Mutating a nanobody against a Vibrio caribbeanicus protein

The target is a putative sigma-54 modulation protein from Vibrio caribbeanicus, possibly one domain of it: MKINITGKNIEVTSAIRTHIESKFKKLEKWQADIISCQTSFCEEPNKQKKFEAIITVPKGQLFASAVNDDLYIAVNEVEQKLERQLNKLRHKPEARRTDKPELFEETE

The starting nanobody, numbered sequentially along its chain, is: QVQLQESGGGLVQAGGSLRLSCAASGYTSSIANTGWYRQAPGKEREFVAAIYLDGSLNYADSVKGRFTISRDNAKNTVYLQMNSLKPEDTAVYYCAAVLFFSGGKKYWGQGTQVTVSS

Co-folded model of the target and the binder:
């Protein structure tokens, strides 16, 4: 699964990239449904680390965010949130006409 | 923080072409993706195309092969080249951007009318 990783004013080191890729490996069971996985992280003024992910699926977008002193923990929390959202998508009936993608724009 | 302005809409005959522009201003460095949506009278707004930060693209099935999304980073502008237009493409076309670090908020332009006559 391809994961786009960016940092706002912070270098994306190989260690950070490896951790994100390792944790997001759990999302590979939904890989056929994932069109795009975009992530970014930043440091907030209080030294907290913020990590966010936006996943594009055929019917919309999923969003998750977490803040922690430890970026690695924030990544874990985001992955868990995305896993729960992807699970919910798998339990919805798929629209056979497929002309109504608006069902997923409420993930804001 | 980010403002989107669409342009390039108008009236065109079936089989014709239009190019829409979406100019972004403000805090554009946090944009994760930019996309086009459309809404015909009496219908729900639908996805048309998107371009992501890494340059990957996504198209609705109804426009694949006819529409092309592209980006000029120097101008902070995203384009939608619409070829082989059909009357069913008639709609108000909206540009939208999703930003990191804004709680997943989607920012919308005001829309531009595209009318395709037969």
């Amino acid at each position: 699964m391809k994961i786009n990783i960016t940092g706002k004013n912070i270098e994306v080191t190989s260690a950070i990239r490896t951790h994100i890729e390792s944790k997001f490996k759990k999302l590979e069971k939904w890989q056929a449904d994932i069109i795009s996985c975009q992530t970014s992280f930043c440091e907030e003024p209080n030294k907290q680390k913020k990590f966010e992910a936006i996943i594009t699926v055929p019917k919309g977008q999923l969003f998750a965010s977490a803040v922690n002193d430890d970026l690695y923990i924030a990544v874990n929390e985001v992955e868990q949130k995305l896993e729960r959202q992807l699970n919910k998508l798998r339990h919805k009936p798929e629209a056979r006409r497929t002309d109504k993608p608006e069902l997923f724009e409420e993930t804001e | 923080q980010v403002q989107l302005q669409e342009s390039g809409g108008g009236l065109v005959q079936a089989g014709g072409s239009l190019r829409l522009s979406c100019a972004a201003s403000g805090y554009t460095s946090s944009i994760a993706n930019t996309g086009w949506y459309r809404q015909a009278p009496g219908k729900e707004r639908e996805f048309v195309a998107a371009i992501y930060l890494d340059g990957s693209l996504n198209y609705a099935d109804s426009v694949k092969g006819r529409f092309t999304i592209s980006r000029d980073n120097a101008k902070n502008t995203v384009y939608l080249q619409m070829n082989s237009l059909k009357p069913e493409d008639t709609a108000v076309y909206y540009c939208a951007a999703v930003l990191f670090f804004s709680g997943g908020k989607k920012y919308w332009g005001q829309g531009t009318q595209v009318t395709v006559s037969s």

All structures and binding outcomes described here are computed predictions, not measurements.

1. The first candidate changes the binder's Asn33 to Leu in CDR1 and Asp54 to Trp in CDR2. The pair is predicted to be harmless, with no clear gain, so the starting design remains the parent. Both original residues only graze the target, whereas Leu33 rests against target Gln61 and Trp54 against target Thr6. The nanobody shifts: its Tyr37 gains hydrogen bonds to the backbone of target Val57 and Gly60, while its Ala32 loses one to target Gln38. These changes may cancel.

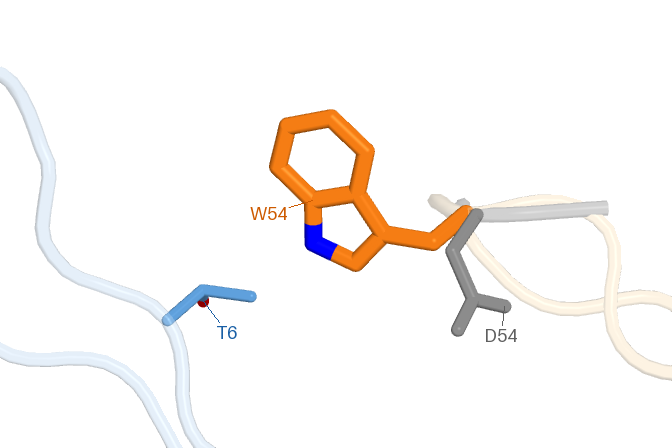
Asp54 to Trp beside target Thr6, with the old binder laid onto the new pose, the old side chain gray, the new one orange and target residues blue. Dashes in these pictures mark polar contacts in a single prediction; the text counts only contacts that most of the models share.

2. Tyr52 to Arg in CDR2 is combined with Phe101 to Ile in CDR3. Predicted affinity falls sharply, and the parent is kept. In the parent, Tyr52 lies against target Ser36, Gln38 and Thr56, and Phe101 against target Lys8, Ser40, Phe41, Cys42, Lys50 and Glu52. The candidate has no reliable binding pose. Flat rings probably cover these largely strand surfaces better than a flexible arginine or a smaller isoleucine, though either mutation could be responsible.

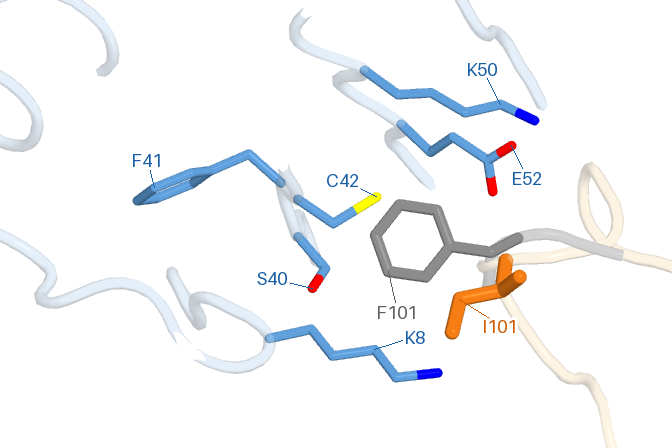
Phe101 to Ile, laid onto the parent's pose, with target Lys8, Ser40, Phe41, Cys42, Lys50 and Glu52.

3. Gly104 to Asp, alone in CDR3, is predicted to be very harmful and is discarded. The glycine only brushes target Phe63, and the model cannot place the mutant with confidence. So slight a contact does not explain the loss. Glycine allows backbone angles that other residues resist, and the loop may depend on that freedom.

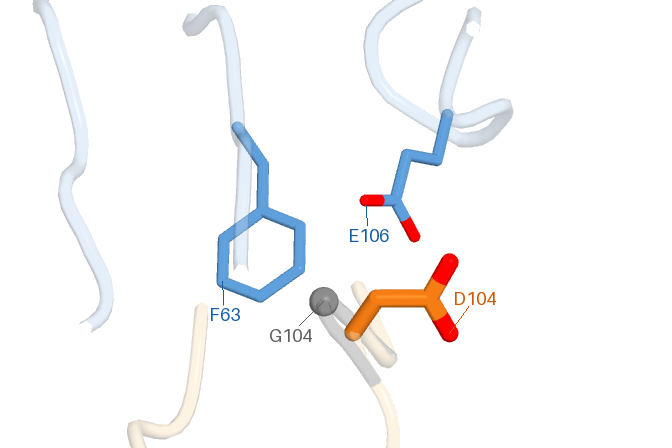
Gly104 to Asp with target Phe63 and Glu106.

4. With Phe100 to Leu and Gly103 to Arg, both in CDR3, predicted affinity falls steeply, and the parent stands. Phe100 sits on target Gln38, Thr39, Ser40, Glu52 and Ile54, while Gly103 skims target Phe63. No dependable pose emerges for the candidate. Leucine may fill the ring's site poorly, or arginine may distort the loop.

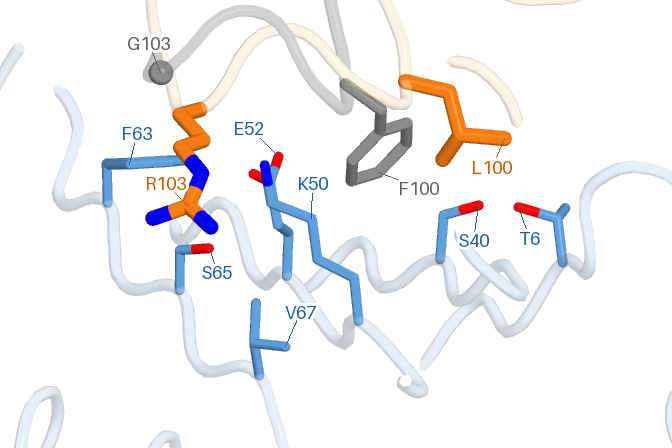
Phe100 to Leu and Gly103 to Arg, laid onto the parent's pose, with target residues including Ser40, Lys50, Glu52 and Phe63.

5. This candidate pairs Ser30 to Glu in CDR1 with Phe100 to Trp. It is predicted to be strongly harmful and is dropped. Ser30 has only a glancing contact with target Lys8, and although glutamate could complement that charge, the complex no longer adopts a trustworthy pose. Tryptophan may be too bulky for the site of Phe100, but its effect is not isolated.

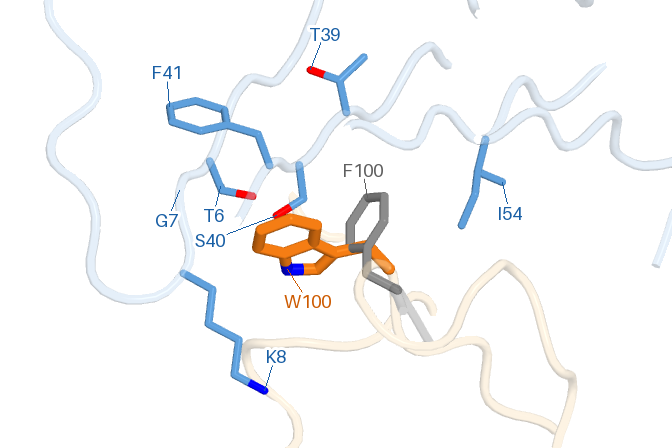
Phe100 to Trp, laid onto the parent's pose, with target residues including Thr6, Thr39, Ser40 and Ile54.

6. Asn33 to Ser together with Gly103 to Trp lowers predicted affinity, so neither is retained. In the parent, Asn33 lies loosely near target Gln38, Ile54 and Gln61, and Gly103 near target Phe63. The candidate's pose is uncertain. Putting the largest side chain on a loop glycine is the more drastic change and the likelier cause.

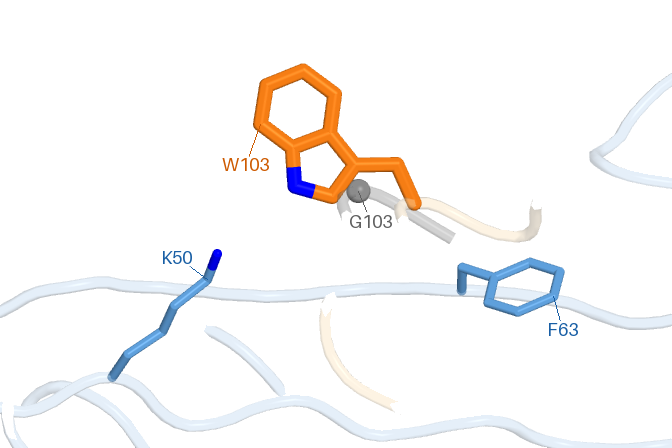
Gly103 to Trp with target Lys50 and Phe63.

7. The single CDR2 mutation Asn58 to Phe is predicted to be harmful and is set aside. The asparagine makes light contact with target Ile35 and Thr56. A ring could in principle pack against isoleucine, but the model finds no convincing pose, perhaps because there is too little room.

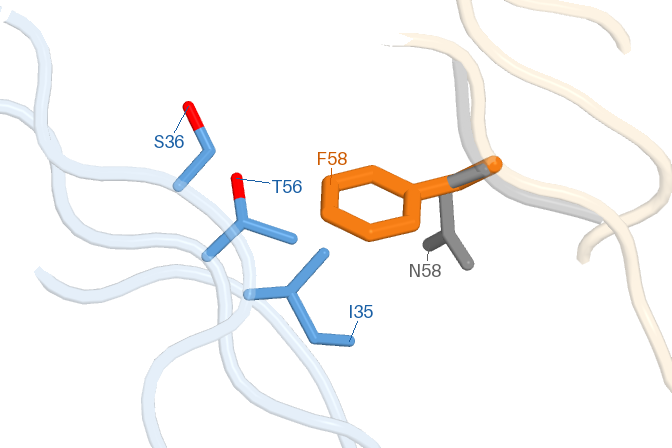
Asn58 to Phe, laid onto the parent's pose, with target Ile35, Ser36 and Thr56.

8. Ala32 to Leu in CDR1 accompanies Gly104 to Thr. Predicted affinity falls a long way, leaving the parent unchanged. The backbone of Ala32 hydrogen-bonds to target Gln38, and a larger side chain could obstruct that approach, though the candidate gives no reliable pose to inspect. Since aspartate alone is also unfavorable at position 104, losing the glycine may be explanation enough.

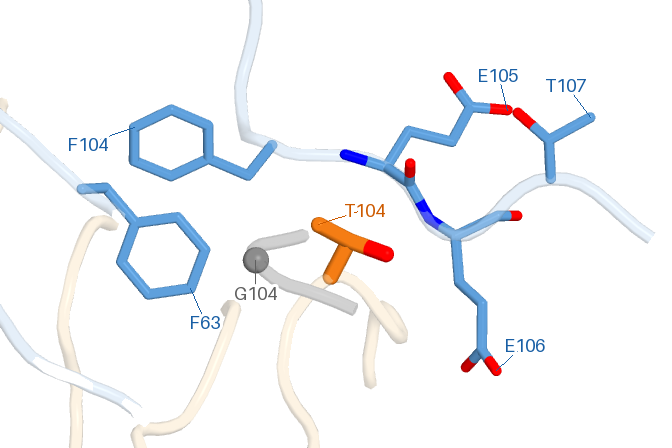
Gly104 to Thr with target Phe63, Phe104, Glu105, Glu106 and Thr107.

9. Two CDR3 mutations come together, Leu99 to Ile and Lys106 to Thr. Predicted affinity rises, and this candidate becomes the parent. Neither residue at position 99 keeps a steady contact with the target, and Thr106 gives up the lysine's faint contacts with target Gln61 and Glu105. The contacts therefore do not explain the gain. Both new residues are beta-branched and might favor an extended backbone at the base of the loop.

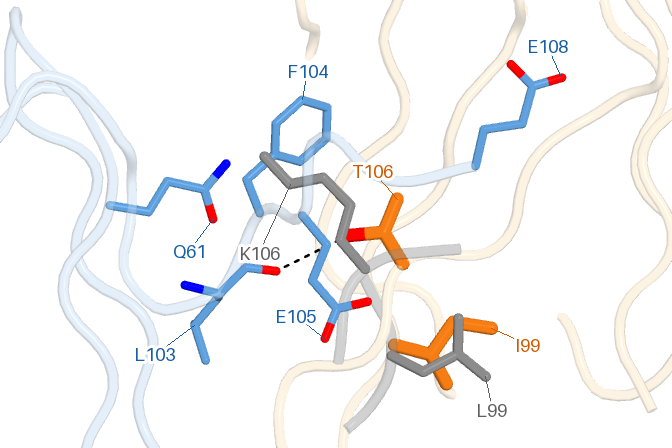
Lys106 to Thr and Leu99 to Ile, with target residues including Gln61, Phe104 and Glu105.

10. Val98 to Ser, near the start of CDR3, is predicted to be very helpful and is carried forward into a new parent. Valine packs against target Ile54. Serine keeps that contact, adds target Phe63 and hydrogen-bonds to target Gln61. The pose shifts and brings the framework into closer contact: binder Tyr37 settles on target Gly60, and binder Phe47 meets target Ile35 and forms a backbone-to-backbone hydrogen bond with target Pro58. Binder Phe101 leaves target Lys8. The smaller side chain probably lets the nanobody seat more closely.

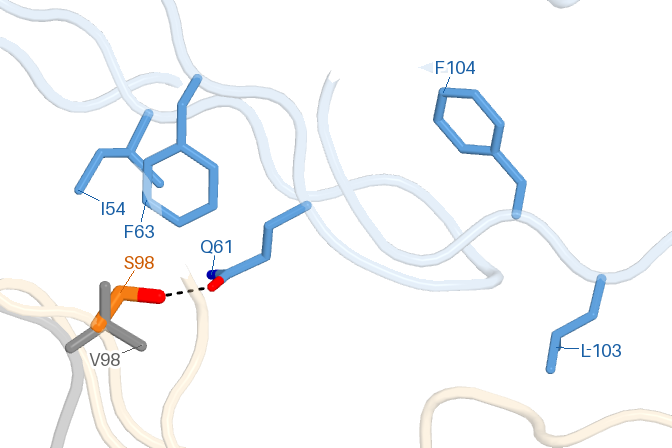
Val98 to Ser with target Ile54, Gln61, Phe63, Leu103 and Phe104.

11. Phe100 to Tyr makes predicted affinity fall sharply, and the parent is kept. Tyrosine still packs on target Ser40 and Ile54 but loses target Gln38, Thr39 and Glu52. A new hydrogen bond from binder Arg45 to the backbone of target Lys59 does not compensate. Because the only change is an added hydroxyl, the site appears closely fitted to phenylalanine's size and nonpolar edge.

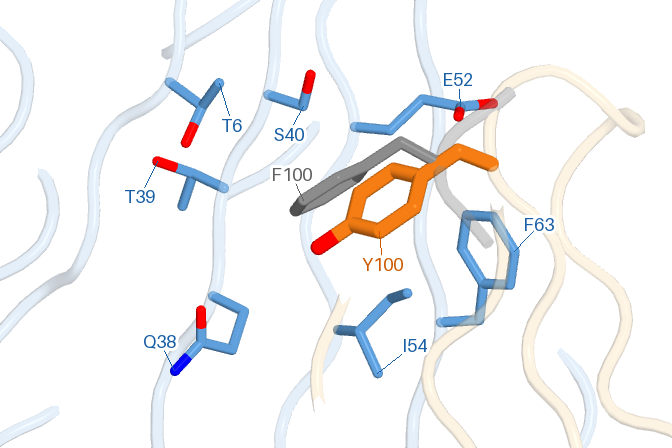
Phe100 to Tyr with target residues including Gln38, Thr39, Ser40, Glu52 and Ile54.

12. The next candidate carries Asp54 to Glu and Phe100 to Gln. It is predicted to be very harmful and is rejected. In the current parent, Asp54 forms a salt bridge with target Lys2 and a hydrogen bond with target Asn4; the longer glutamate retains Asn4 but loses the salt bridge. Gln100 trades all of the ring's packing for a hydrogen bond to target Ser40, and binder Ser98 parts from target Phe63. Both mutations plausibly contribute.

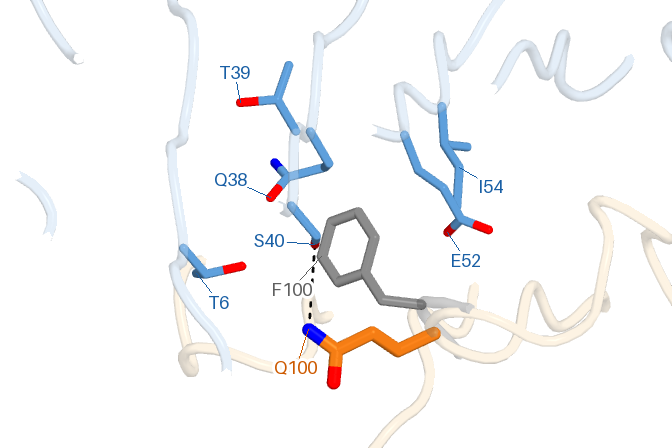
Phe100 to Gln with target Thr6, Gln38, Thr39, Ser40, Glu52 and Ile54.

13. Asp54 to Glu returns, this time with Thr106 to Tyr. Predicted affinity again falls heavily, and the parent stays. Glu54 once more misses the salt bridge to target Lys2. Thr106, which in this parent hydrogen-bonds to target Gln61, gives way to a ring that packs on target Gln61 and Pro101 without that bond. Binder Asn33 also loses its hydrogen bond to target Gln38. The added packing seems a poor exchange for these polar contacts, although neither mutation is tested alone.

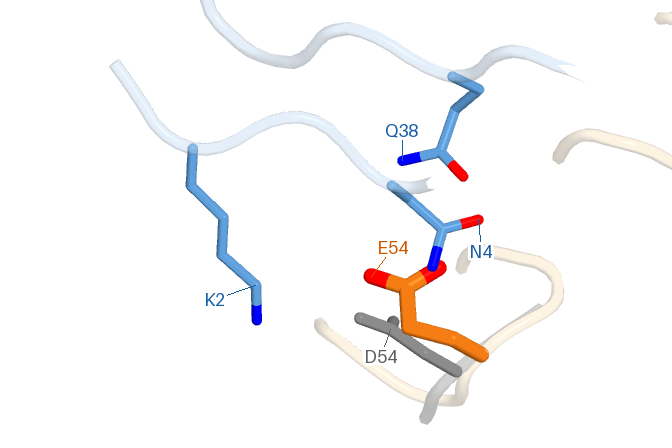
Asp54 to Glu with target Lys2, Asn4 and Gln38.

14. Asn33 to Ser and Ser98 to Gly are jointly predicted to be helpful, and both pass into a new parent. Ser33 keeps the asparagine's hydrogen bond to target Gln61 but not the one to target Gln38. Gly98 only grazes target Ile54, Gln61 and Phe63. Binder Ala32 loses its backbone bond to target Gln38 and binder Phe100 leaves target Glu52, while binder Tyr37 gains a bond to the backbone of target Val57. With so much lost, the contacts explain little. Reduced bulk may ease the fit, which suggests that small size matters more at position 98 than serine's hydrogen bond.

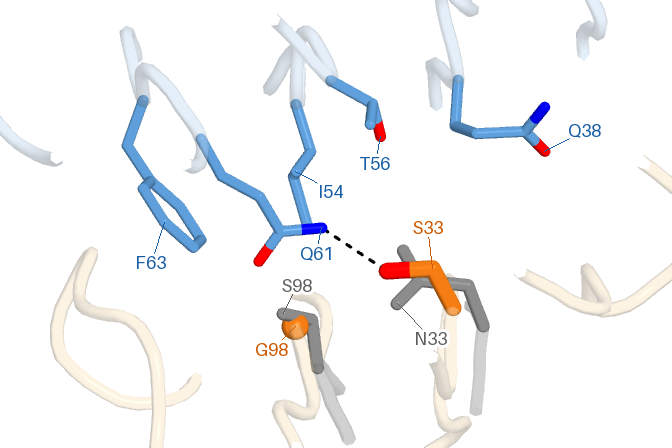
Ser98 to Gly and Asn33 to Ser with target Gln38, Ile54, Thr56, Gln61 and Phe63.

15. Predicted affinity falls with Ile99 to Phe, so isoleucine stays. Both side chains merely skim target Glu52, Ile54 and Phe63. Elsewhere, binder Tyr52 loses its hydrogen bond to target Ser36, while binder Tyr37, Arg45 and Phe100 gain some packing. The effect is probably indirect, perhaps through the shape of CDR3.

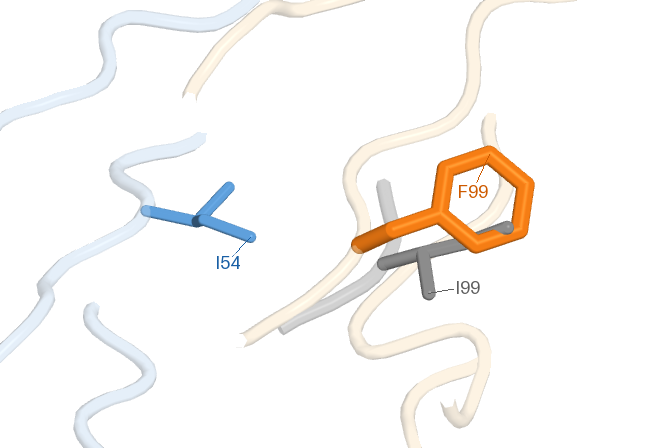
Ile99 to Phe with target Ile54.

16. Ser33 to Asp with Ser56 to His in CDR2 is predicted to be harmful, and the parent is retained. Asp33 preserves the hydrogen bond to target Gln61, while His56 loses the serine's slight contact with target Lys2. Binder Ala32 recovers its bond to target Gln38, but binder Tyr37 loses its bond to the backbone of target Val57. Bringing a charge into the interface at position 33 may be costly, though the cause is unresolved.

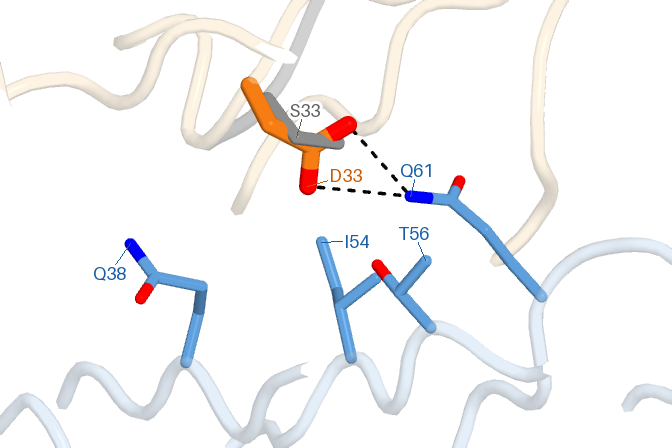
Ser33 to Asp with target Gln38, Ile54, Thr56 and Gln61.

17. This candidate changes Ser56 to Pro and Asn58 to Asp. Predicted affinity falls, and it is not adopted. Pro56 has no lasting contact with the target, and Asp58 packs on target Ile35 as the asparagine does, now placing a charge against a nonpolar side chain. Binder Arg45 also comes near the like-charged target Arg97. Either could outweigh the packing gained by binder Tyr37 and Phe100, and proline may also strain CDR2.

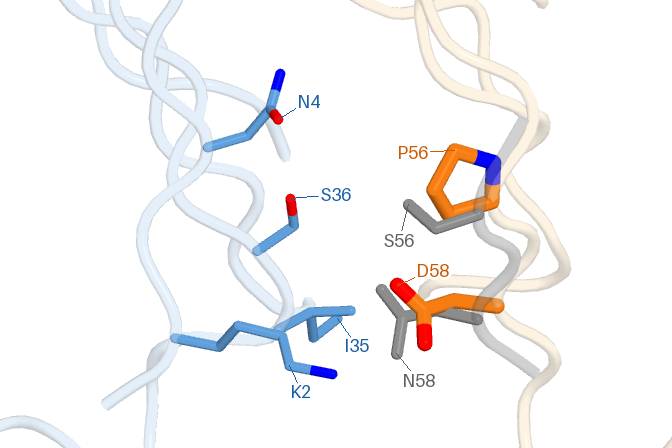
Asn58 to Asp and Ser56 to Pro with target Lys2, Asn4, Ile35 and Ser36.

The best design is candidate 14, which has a confidently modelled interface and far higher predicted affinity than the start. It carries Asn33 to Ser, Val98 to Gly, Leu99 to Ile and Lys106 to Thr: QVQLQESGGGLVQAGGSLRLSCAASGYTSSIASTGWYRQAPGKEREFVAAIYLDGSLNYADSVKGRFTISRDNAKNTVYLQMNSLKPEDTAVYYCAAGIFFSGGKTYWGQGTQVTVSS

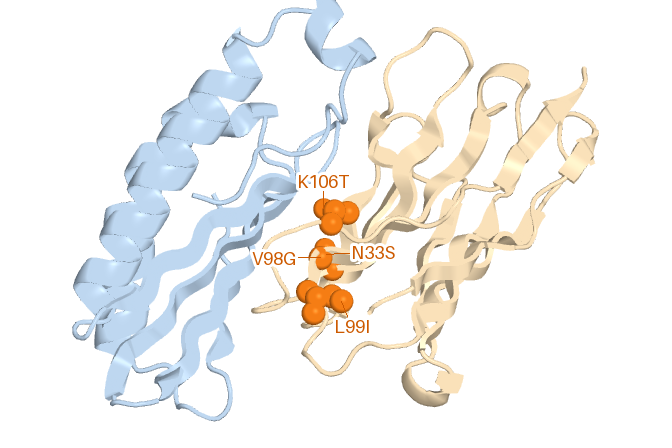
The final complex, with the target pale blue, the binder pale orange and the side chains that differ from the start as orange spheres.

The predictions favor a binder that lays aromatic rings across the target's strands. Binder Phe100 covers target Gln38, Thr39, Ser40 and Ile54, and even tyrosine is a poor substitute. Binder Phe101 covers target Ser40, Phe41, Cys42, Lys50 and Glu52, and binder Tyr52 packs on target Ser36 and Gln38, hydrogen-bonding to the serine. The framework contributes too: Tyr37 and Phe47 hydrogen-bond to the backbone of the target loop from Val57 to Gly60, and Glu44 forms salt bridges with target Lys59 and Arg97.

Near target Ile54, Gln61 and Phe63, the predictions favor little bulk, with glycine or serine at binder position 98 and short, neutral residues, Ser33 and Thr106, bonding to Gln61. They also favor keeping the binder's Ile99, its Asn58 against target Ile35, its Asp54 beside target Asn4, and its glycines at 103 and 104. They weigh against replacing the CDR3 phenylalanines, adding a side chain at 104 or putting a phenyl ring at 58 or 99. Less certainly, because these mutations come only in pairs, they discourage a large residue at 103, glutamate at 54 and aspartate at 33 or 58.